The target is an N-acetyltransferase from Gemella: MEFRLNSTGEKLYFGDNENIANIYLLFPKKSDKVQVITKIYVDEQYRGQGIAGKLMATVVEYANKNNIKLEATCPYAISWFEKNNKDK

Starting antibody Fv (numbered sequentially along each chain, with H: for heavy, L: for light and no prefix for target residues): VH: QVQLVESGGGSVQPGRSLRLSCEASGFTFSSYLMHWVRQPPGKGLEWVSSISRSGRFTAYADSVKGRFTISRDNARNSLYLQMNSLRLEDTAFYYCAKLVSPFAKKPGEIDYWGQGTLVTVSS VL: QSVLTQPPSASGTPGQRVTISCSGSSSSIDDDSVYWYQQLPGTAPKLLIYRNSERASGVPDRFSGSRSGTSASLAISGLRSEDEADYYCAANDFDLNEFFVFGTGTKVTVL

Structure prediction before any mutation:
Amino acid sequence: MEFRLNSTGEKLYFGDNENIANIYLLFPKKSDKVQVITKIYVDEQYRGQGIAGKLMATVVEYANKNNIKLEATCPYAISWFEKNNKDK
Amino acid sequence: QVQLVESGGGSVQPGRSLRLSCEASGFTFSSYLMHWVRQPPGKGLEWVSSISRSGRFTAYADSVKGRFTISRDNARNSLYLQMNSLRLEDTAFYYCAKLVSPFAKKPGEIDYWGQGTLVTVSS
Amino acid sequence: QSVLTQPPSASGTPGQRVTISCSGSSSSIDDDSVYWYQQLPGTAPKLLIYRNSERASGVPDRFSGSRSGTSASLAISGLRSEDEADYYCAANDFDLNEFFVFGTGTKVTVL
């Protein structure tokens, strides 16, 4: 499963069209170097496959490569950061 | 002995503000994600807000976004809920809680709950 | 808004088995953990079950939880008068950005 980044750098999604994606993560820019994970969506038909965790791993890798500090308001992301000792 | 003690409840008119506090003891407060959960008298439970152990990440129910602000002071073992623009539907007992994590893997986990503080919003 | 639906009441006589169902209207209990809470009159909720079927510390084995698809169930075997309480299911609904969604609640009466 391969995720794409939209043109503004604020959405990861699966498939050819971000506007109808059944799997996506939103992380809008708060400032030049800070983006906030606000939502993770995995359609019902795809649940139970660890896809939300893969979205998180992908956004963290992207953020590290681009010197972006991630914040989170999405409960899954907050829980993921707790689990992975990323709440510093 | 674990304790969570809420305070700051009371009766107020719609549009007013209240600040709830929760004092924690008997466990390492700074190690846990903390929650506010409310219960209208005679009704069911509703999640309100959560805050990560460092205080860096916060989440809110849609019904309270933009009006309520969760915060914590780990040096004082305290959790807070600032409630602005109060509405009739915010009337409830408000509980401070440490709840079992969705990623909990240990057998025999346990929640910690306070006894609640009553907020009444009425004209 | 996410909703977990429970029957409003259930009853049994001492020694009987009582079951309480919990179902999501938006698949909110799909692959997320299901929790069960007991609330005695005038008290804070008490965790009985987490991760669908794991008993919390100090909970007797006559309380059991199970899950099948989008439905979950709490069973109370050997019903006792002290089991008369309100019972709530809960789940994490991360697709709707909710740490917890609570069920509508079931009042259990011991006859």

All structures and binding outcomes here are computational predictions, not measurements.

## Step 1: H:Ala59Pro

H:Ala59, in CDR-H2, rests against target Pro75. In the proline variant, predicted binding is far weaker than in the starting design, which remains the baseline. The proline meets Ile78 instead, and L:Ser27 loses its backbone hydrogen bond to Arg47. The rigid ring may shift how the antibody sits.

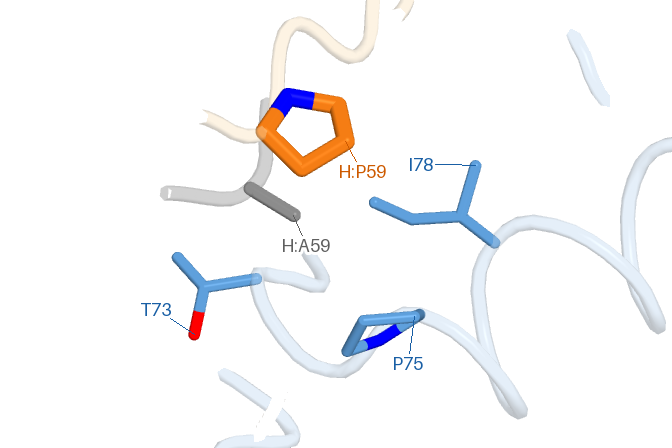
H:Ala59Pro, with the old side chain gray, the new one orange, and target Thr73, Pro75 and Ile78 blue. In every panel, a dashed line is a polar contact in that particular model; the text counts only contacts that most of the models share.

## Step 2: H:Ser101Asn + L:Asn92Tyr + L:Phe100Arg

None of these CDR3 residues has a steady target contact. Together, the substitutions produce tighter predicted binding and become the baseline. H:Asn101 hydrogen-bonds to the Ser79 backbone, L:Tyr92 covers Pro75 and Tyr76, and framework H:Trp47 joins in at Pro75. L:Arg100 makes no lasting contact. A fuller grip on this helix probably helps, though individual contributions are unresolved.

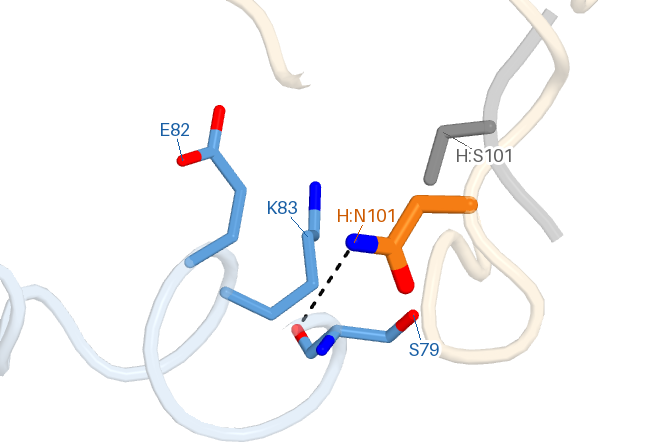
H:Ser101Asn beside target Ser79, Glu82 and Lys83.

## Step 3: L:Phe99Val

L:Phe99, in CDR-L3, lies against Pro75. In simulations, the valine variant binds far less favorably than the baseline and is dropped. Valine still reaches Pro75, so the contacts leave the loss unexplained. The larger ring may fill space or support neighboring loops.

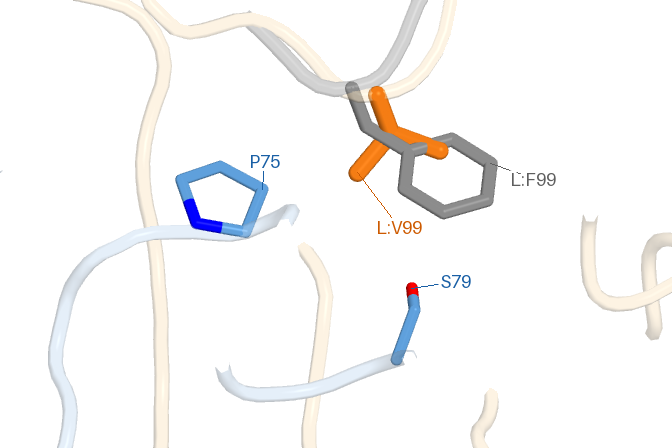
L:Phe99Val with target Pro75 and Ser79.

## Step 4: H:Leu33Phe + H:Ala59Pro + L:Phe99Ile

H:Leu33, in CDR-H1, contacts Ile78 and Glu82, while H:Ala59 and L:Phe99 meet Pro75. With these substitutions, the antibody is predicted to bind far less readily, and the baseline stands. The complex cannot be modelled reliably, so its contacts are unknown. H:Ala59Pro, already costly alone, is one plausible cause.

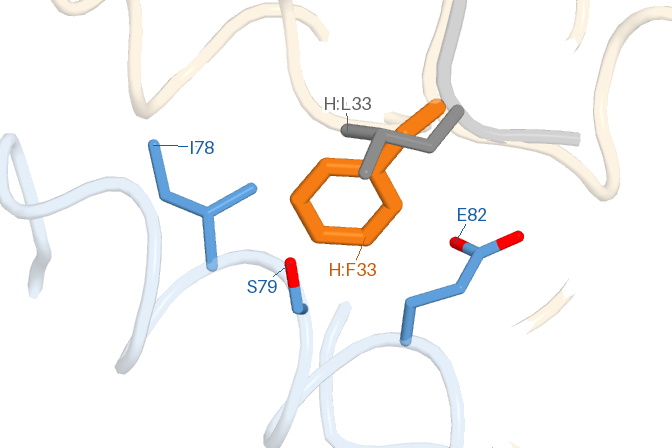
H:Leu33Phe laid onto the earlier design's pose, with target Ile78, Ser79 and Glu82.

## Step 5: H:Ser31Val + L:Tyr92Val

H:Ser31, in CDR-H1, grazes Glu82, and L:Tyr92 covers Pro75 and Tyr76. Relative to the baseline, predicted binding deteriorates sharply, and both substitutions are discarded. H:Val31 remains peripheral, L:Val92 only brushes Pro75, and H:Trp47 loses that proline. Valine is probably too short to replace the tyrosine ring.

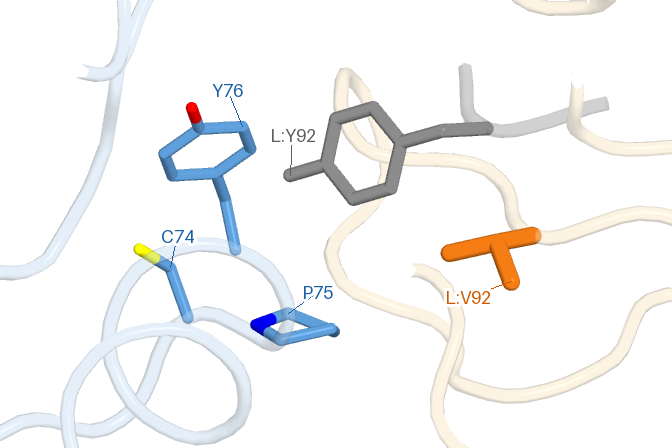
L:Tyr92Val near target Cys74, Pro75 and Tyr76.

## Step 6: L:Asp30Pro + L:Phe99Pro

L:Asp30, in CDR-L1, skims Arg47 and Gly48, while L:Phe99 contacts Pro75. The pair destabilizes the modelled complex and is not kept. L:Pro30 lightly touches Gly50 and Tyr76, and L:Pro99 stays on Pro75. Losing the aromatic ring or constraining two loop backbones could account for the decline.

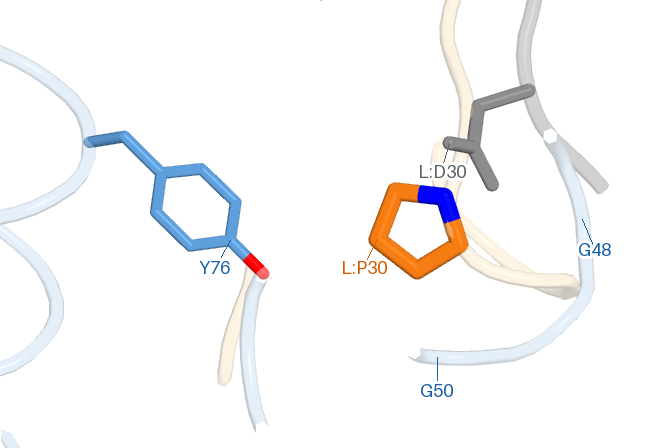
L:Asp30Pro with target Gly48, Gly50 and Tyr76, the old binder laid onto the new pose.

## Step 7: L:Asp31Arg

L:Asp31, in CDR-L1, sits against Gly48. In the arginine variant, predicted binding is stronger, making it the new baseline. L:Arg31 forms a salt bridge with Glu44, and elsewhere L:Asp95 pairs with Lys39 and the L:Ile29 backbone bonds to Arg47. Reaching Glu44 with a long, positive side chain apparently outweighs the nearby like charge of Arg47.

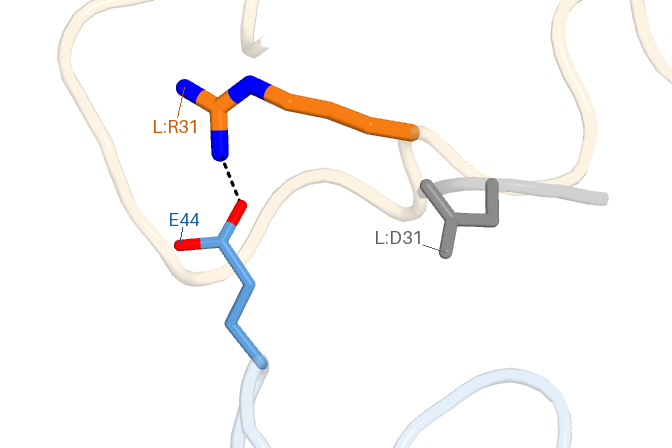
L:Asp31Arg with target Glu44, the old binder laid onto the new pose.

## Step 8: H:Pro102Leu + L:Asp32Glu

H:Pro102, in CDR-H3, contacts Tyr76 and Ser79, while L:Asp32 scarcely reaches Arg47 and Gly48. The pair produces tighter computed binding and is carried forward. H:Leu102 keeps the same partners, L:Glu32 settles against Arg47 and Gly48, and H:Asn101 adds a hydrogen bond to Glu82. Glutamate's extra reach, a less constrained CDR-H3, or both may be responsible.

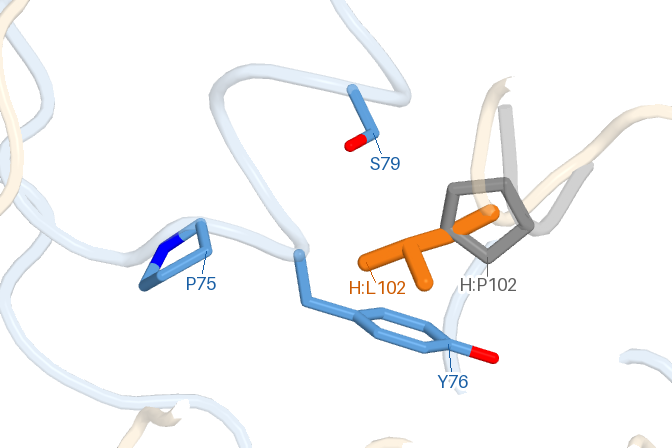
H:Pro102Leu beside target Pro75, Tyr76 and Ser79.

## Step 9: H:Phe57Tyr + H:Leu102Lys

H:Phe57, in CDR-H2, nestles among Glu71, Ala72, Ile78, Phe81 and Asp87, and H:Leu102 meets Tyr76 and Ser79. In simulations, this variant binds far less favorably, so the baseline holds. H:Tyr57 retains its neighbors, but H:Lys102 loses Ser79. Both substitutions add polarity where nonpolar side chains packed, and either could carry a cost for shedding water.

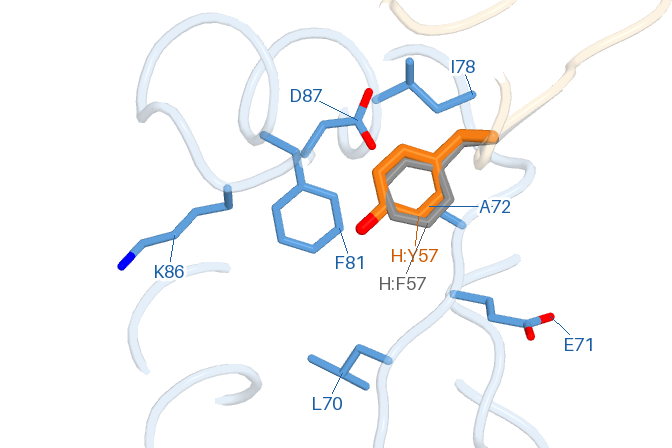
H:Phe57Tyr among target Glu71, Ala72, Ile78, Phe81 and Asp87.

## Step 10: H:Asn101Ser + L:Arg31Asp + L:Tyr92Asn

H:Asn101 bonds to Ser79 and Glu82, L:Arg31 pairs with Glu44, and L:Tyr92 covers Pro75 and Tyr76. With all three returned to their starting identities, the antibody is expected to bind far less readily, and the reversal is rejected. None of the restored residues holds a steady contact, which supports the collective value of the lost interactions.

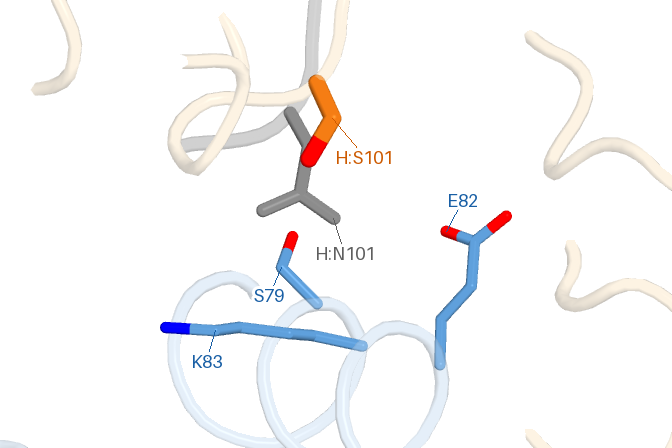
H:Asn101Ser with target Ser79, Glu82 and Lys83.

## Step 11: H:Leu102Phe + L:Ser27Arg + L:Phe94Val

H:Leu102 touches Tyr76 and Ser79, L:Ser27 meets Glu44 and Arg47, and L:Phe94 lies against Tyr41, Arg47 and Tyr76. Predicted binding deteriorates greatly relative to the baseline, which is retained. L:Arg27 keeps the backbone bond to Arg47, but L:Val94 merely grazes Ile40, Tyr41 and Val42. H:Phe102 loses Ser79, and H:Asn101 loses its hydrogen bond there. Lost aromatic packing in CDR-L3 and crowding in CDR-H3 are both plausible causes.

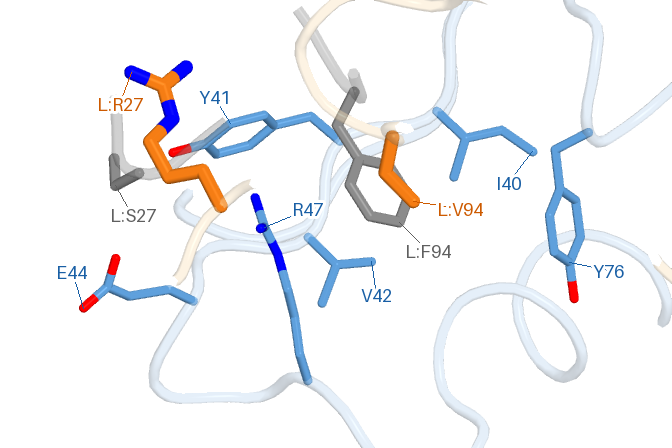
L:Phe94Val + L:Ser27Arg with target Ile40, Tyr41, Val42, Glu44, Arg47 and Tyr76.

## Step 12: H:Ser31Lys + H:Arg56Leu + H:Ala59Asp

H:Ser31 brushes Glu82, H:Arg56 hydrogen-bonds to the Leu70 backbone, and H:Ala59 rests on Pro75. The combination strongly destabilizes the predicted complex and is set aside. H:Lys31 stays marginal, H:Leu56 loses steady contact, and H:Asp59 sits against Pro75. Pressing a charge onto that nonpolar ring may hurt, as may the missing hydrogen bond.

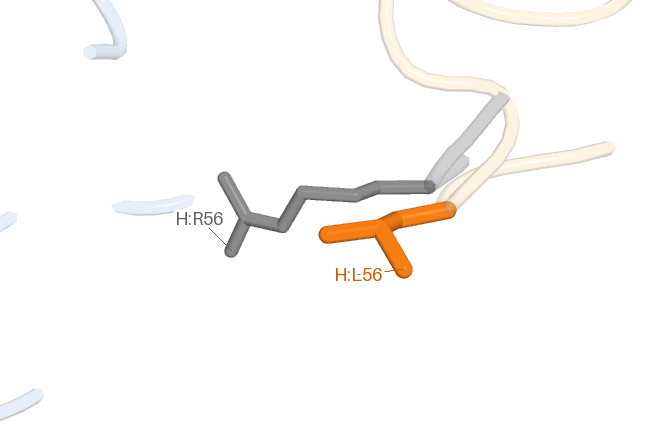
H:Arg56Leu, the old binder laid onto the new pose, with no target residue close enough to draw.

## Step 13: H:Leu33Ile + H:Arg56Lys + H:Asn101Val

H:Leu33 spans Ile78, Ser79 and Glu82, H:Arg56 bonds to Leu70, and H:Asn101 bonds to Ser79 and Glu82. In this variant, modelled binding is weaker, leaving the baseline in place. H:Ile33 retains only Glu82, H:Lys56 switches to Lys88, and H:Val101 makes no stable contact. Valine cannot supply the amide's hydrogen bonds, so a looser hold on the helix seems likely.

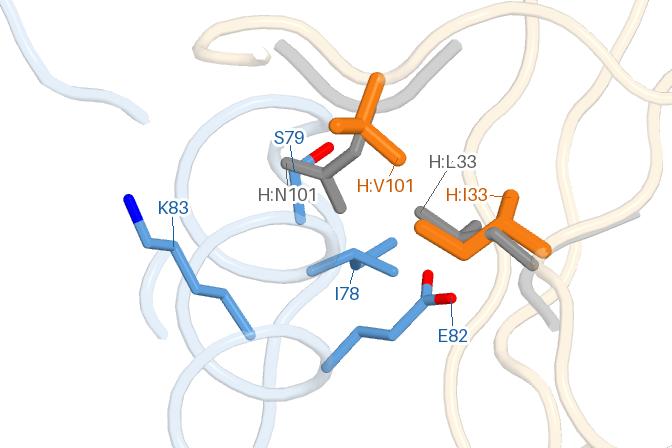
H:Leu33Ile + H:Asn101Val beside target Ile78, Ser79, Glu82 and Lys83.

## Step 14: L:Tyr92Gln

L:Tyr92 spreads its ring across Pro75 and Tyr76. Glutamine produces much weaker predicted binding and is not adopted. It keeps Pro75 but loses Tyr76, while H:Trp47 and H:Ala59 both part from Pro75. This single substitution isolates the tyrosine's importance, suggesting that its broad ring supplies packing that glutamine, valine and asparagine cannot.

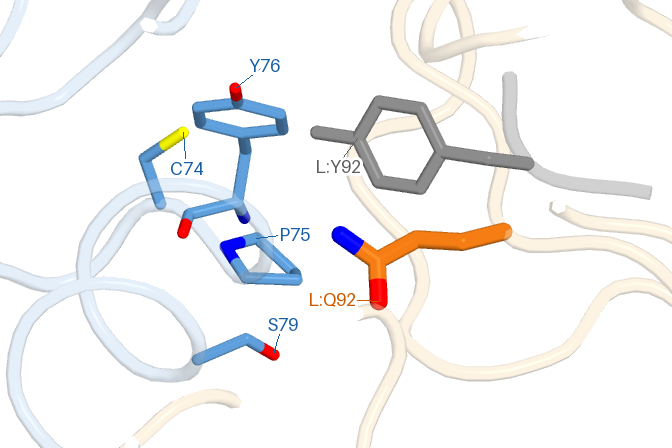
L:Tyr92Gln near target Cys74, Pro75, Tyr76 and Ser79.

## Step 15: H:Ser52Gly

H:Ser52, in CDR-H2, hydrogen-bonds to Asp87. In simulations, the glycine variant binds about as favorably as the baseline, which keeps serine. Glycine only skims Ile78 and Asp87, but H:Ser54 gains packing against Asp87, perhaps offsetting the lost bond.

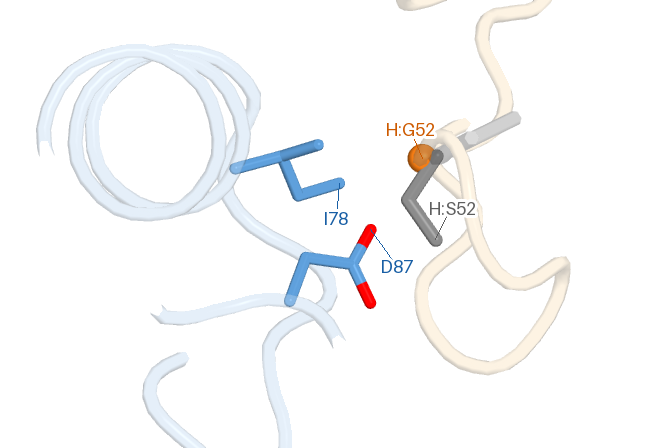
H:Ser52Gly with target Ile78 and Asp87.

## Step 16: H:Arg53Lys

H:Arg53, also in CDR-H2, hydrogen-bonds to Asn85 and holds Asp87 through packing and a backbone bond. With lysine, predicted binding is essentially unchanged, and the baseline keeps arginine. H:Lys53 preserves both Asp87 interactions but loses Asn85, suggesting that this bond contributes little.

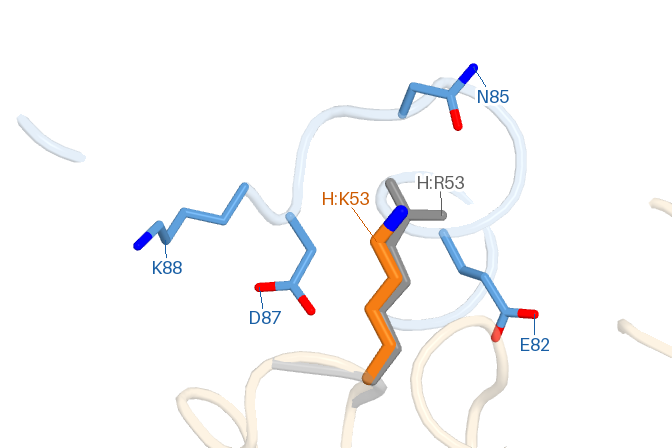
H:Arg53Lys beside target Glu82, Asn85, Asp87 and Lys88.

## What the predictions favor

The best design, from step 8, carries H:Ser101Asn + H:Pro102Leu + L:Asp31Arg + L:Asp32Glu + L:Asn92Tyr + L:Phe100Arg. It is predicted to bind far better than the start, with a confidently modelled interface.

Final sequence: VH: QVQLVESGGGSVQPGRSLRLSCEASGFTFSSYLMHWVRQPPGKGLEWVSSISRSGRFTAYADSVKGRFTISRDNARNSLYLQMNSLRLEDTAFYYCAKLVNLFAKKPGEIDYWGQGTLVTVSS VL: QSVLTQPPSASGTPGQRVTISCSGSSSSIDRESVYWYQQLPGTAPKLLIYRNSERASGVPDRFSGSRSGTSASLAISGLRSEDEADYYCAAYDFDLNEFRVFGTGTKVTVL

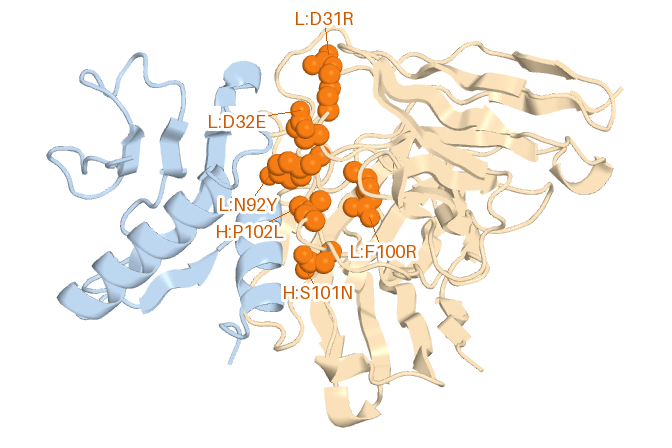
The final complex, with the target pale blue, the binder pale orange and side chains that differ from the start as orange spheres.

The predictions favor close packing around the target helix from Pro75 to Lys83. Single substitutions give the clearest support to aromatic rings at L:Tyr92 and L:Phe99, and to alanine over proline at H:Ala59. Contacts and combined substitutions also point to aromatic H:Phe57 and L:Phe94, aliphatic H:Leu33 and H:Leu102, and a hydrogen-bonding amide at H:Asn101. H:Trp47 and H:Phe103 line the same helix but remain untested.

Beyond that helix, the models favor positive L:Arg31 opposite Glu44, and possibly the longer L:Glu32 beside Arg47. The edge near Asp87 is more forgiving, accepting either H:Ser52Gly or H:Arg53Lys. The changes to avoid are shrinking the CDR-L3 aromatics that touch the target and, less certainly, placing charge against Pro75 or Tyr76 or giving up the hydrogen bonds to Ser79 and Glu82.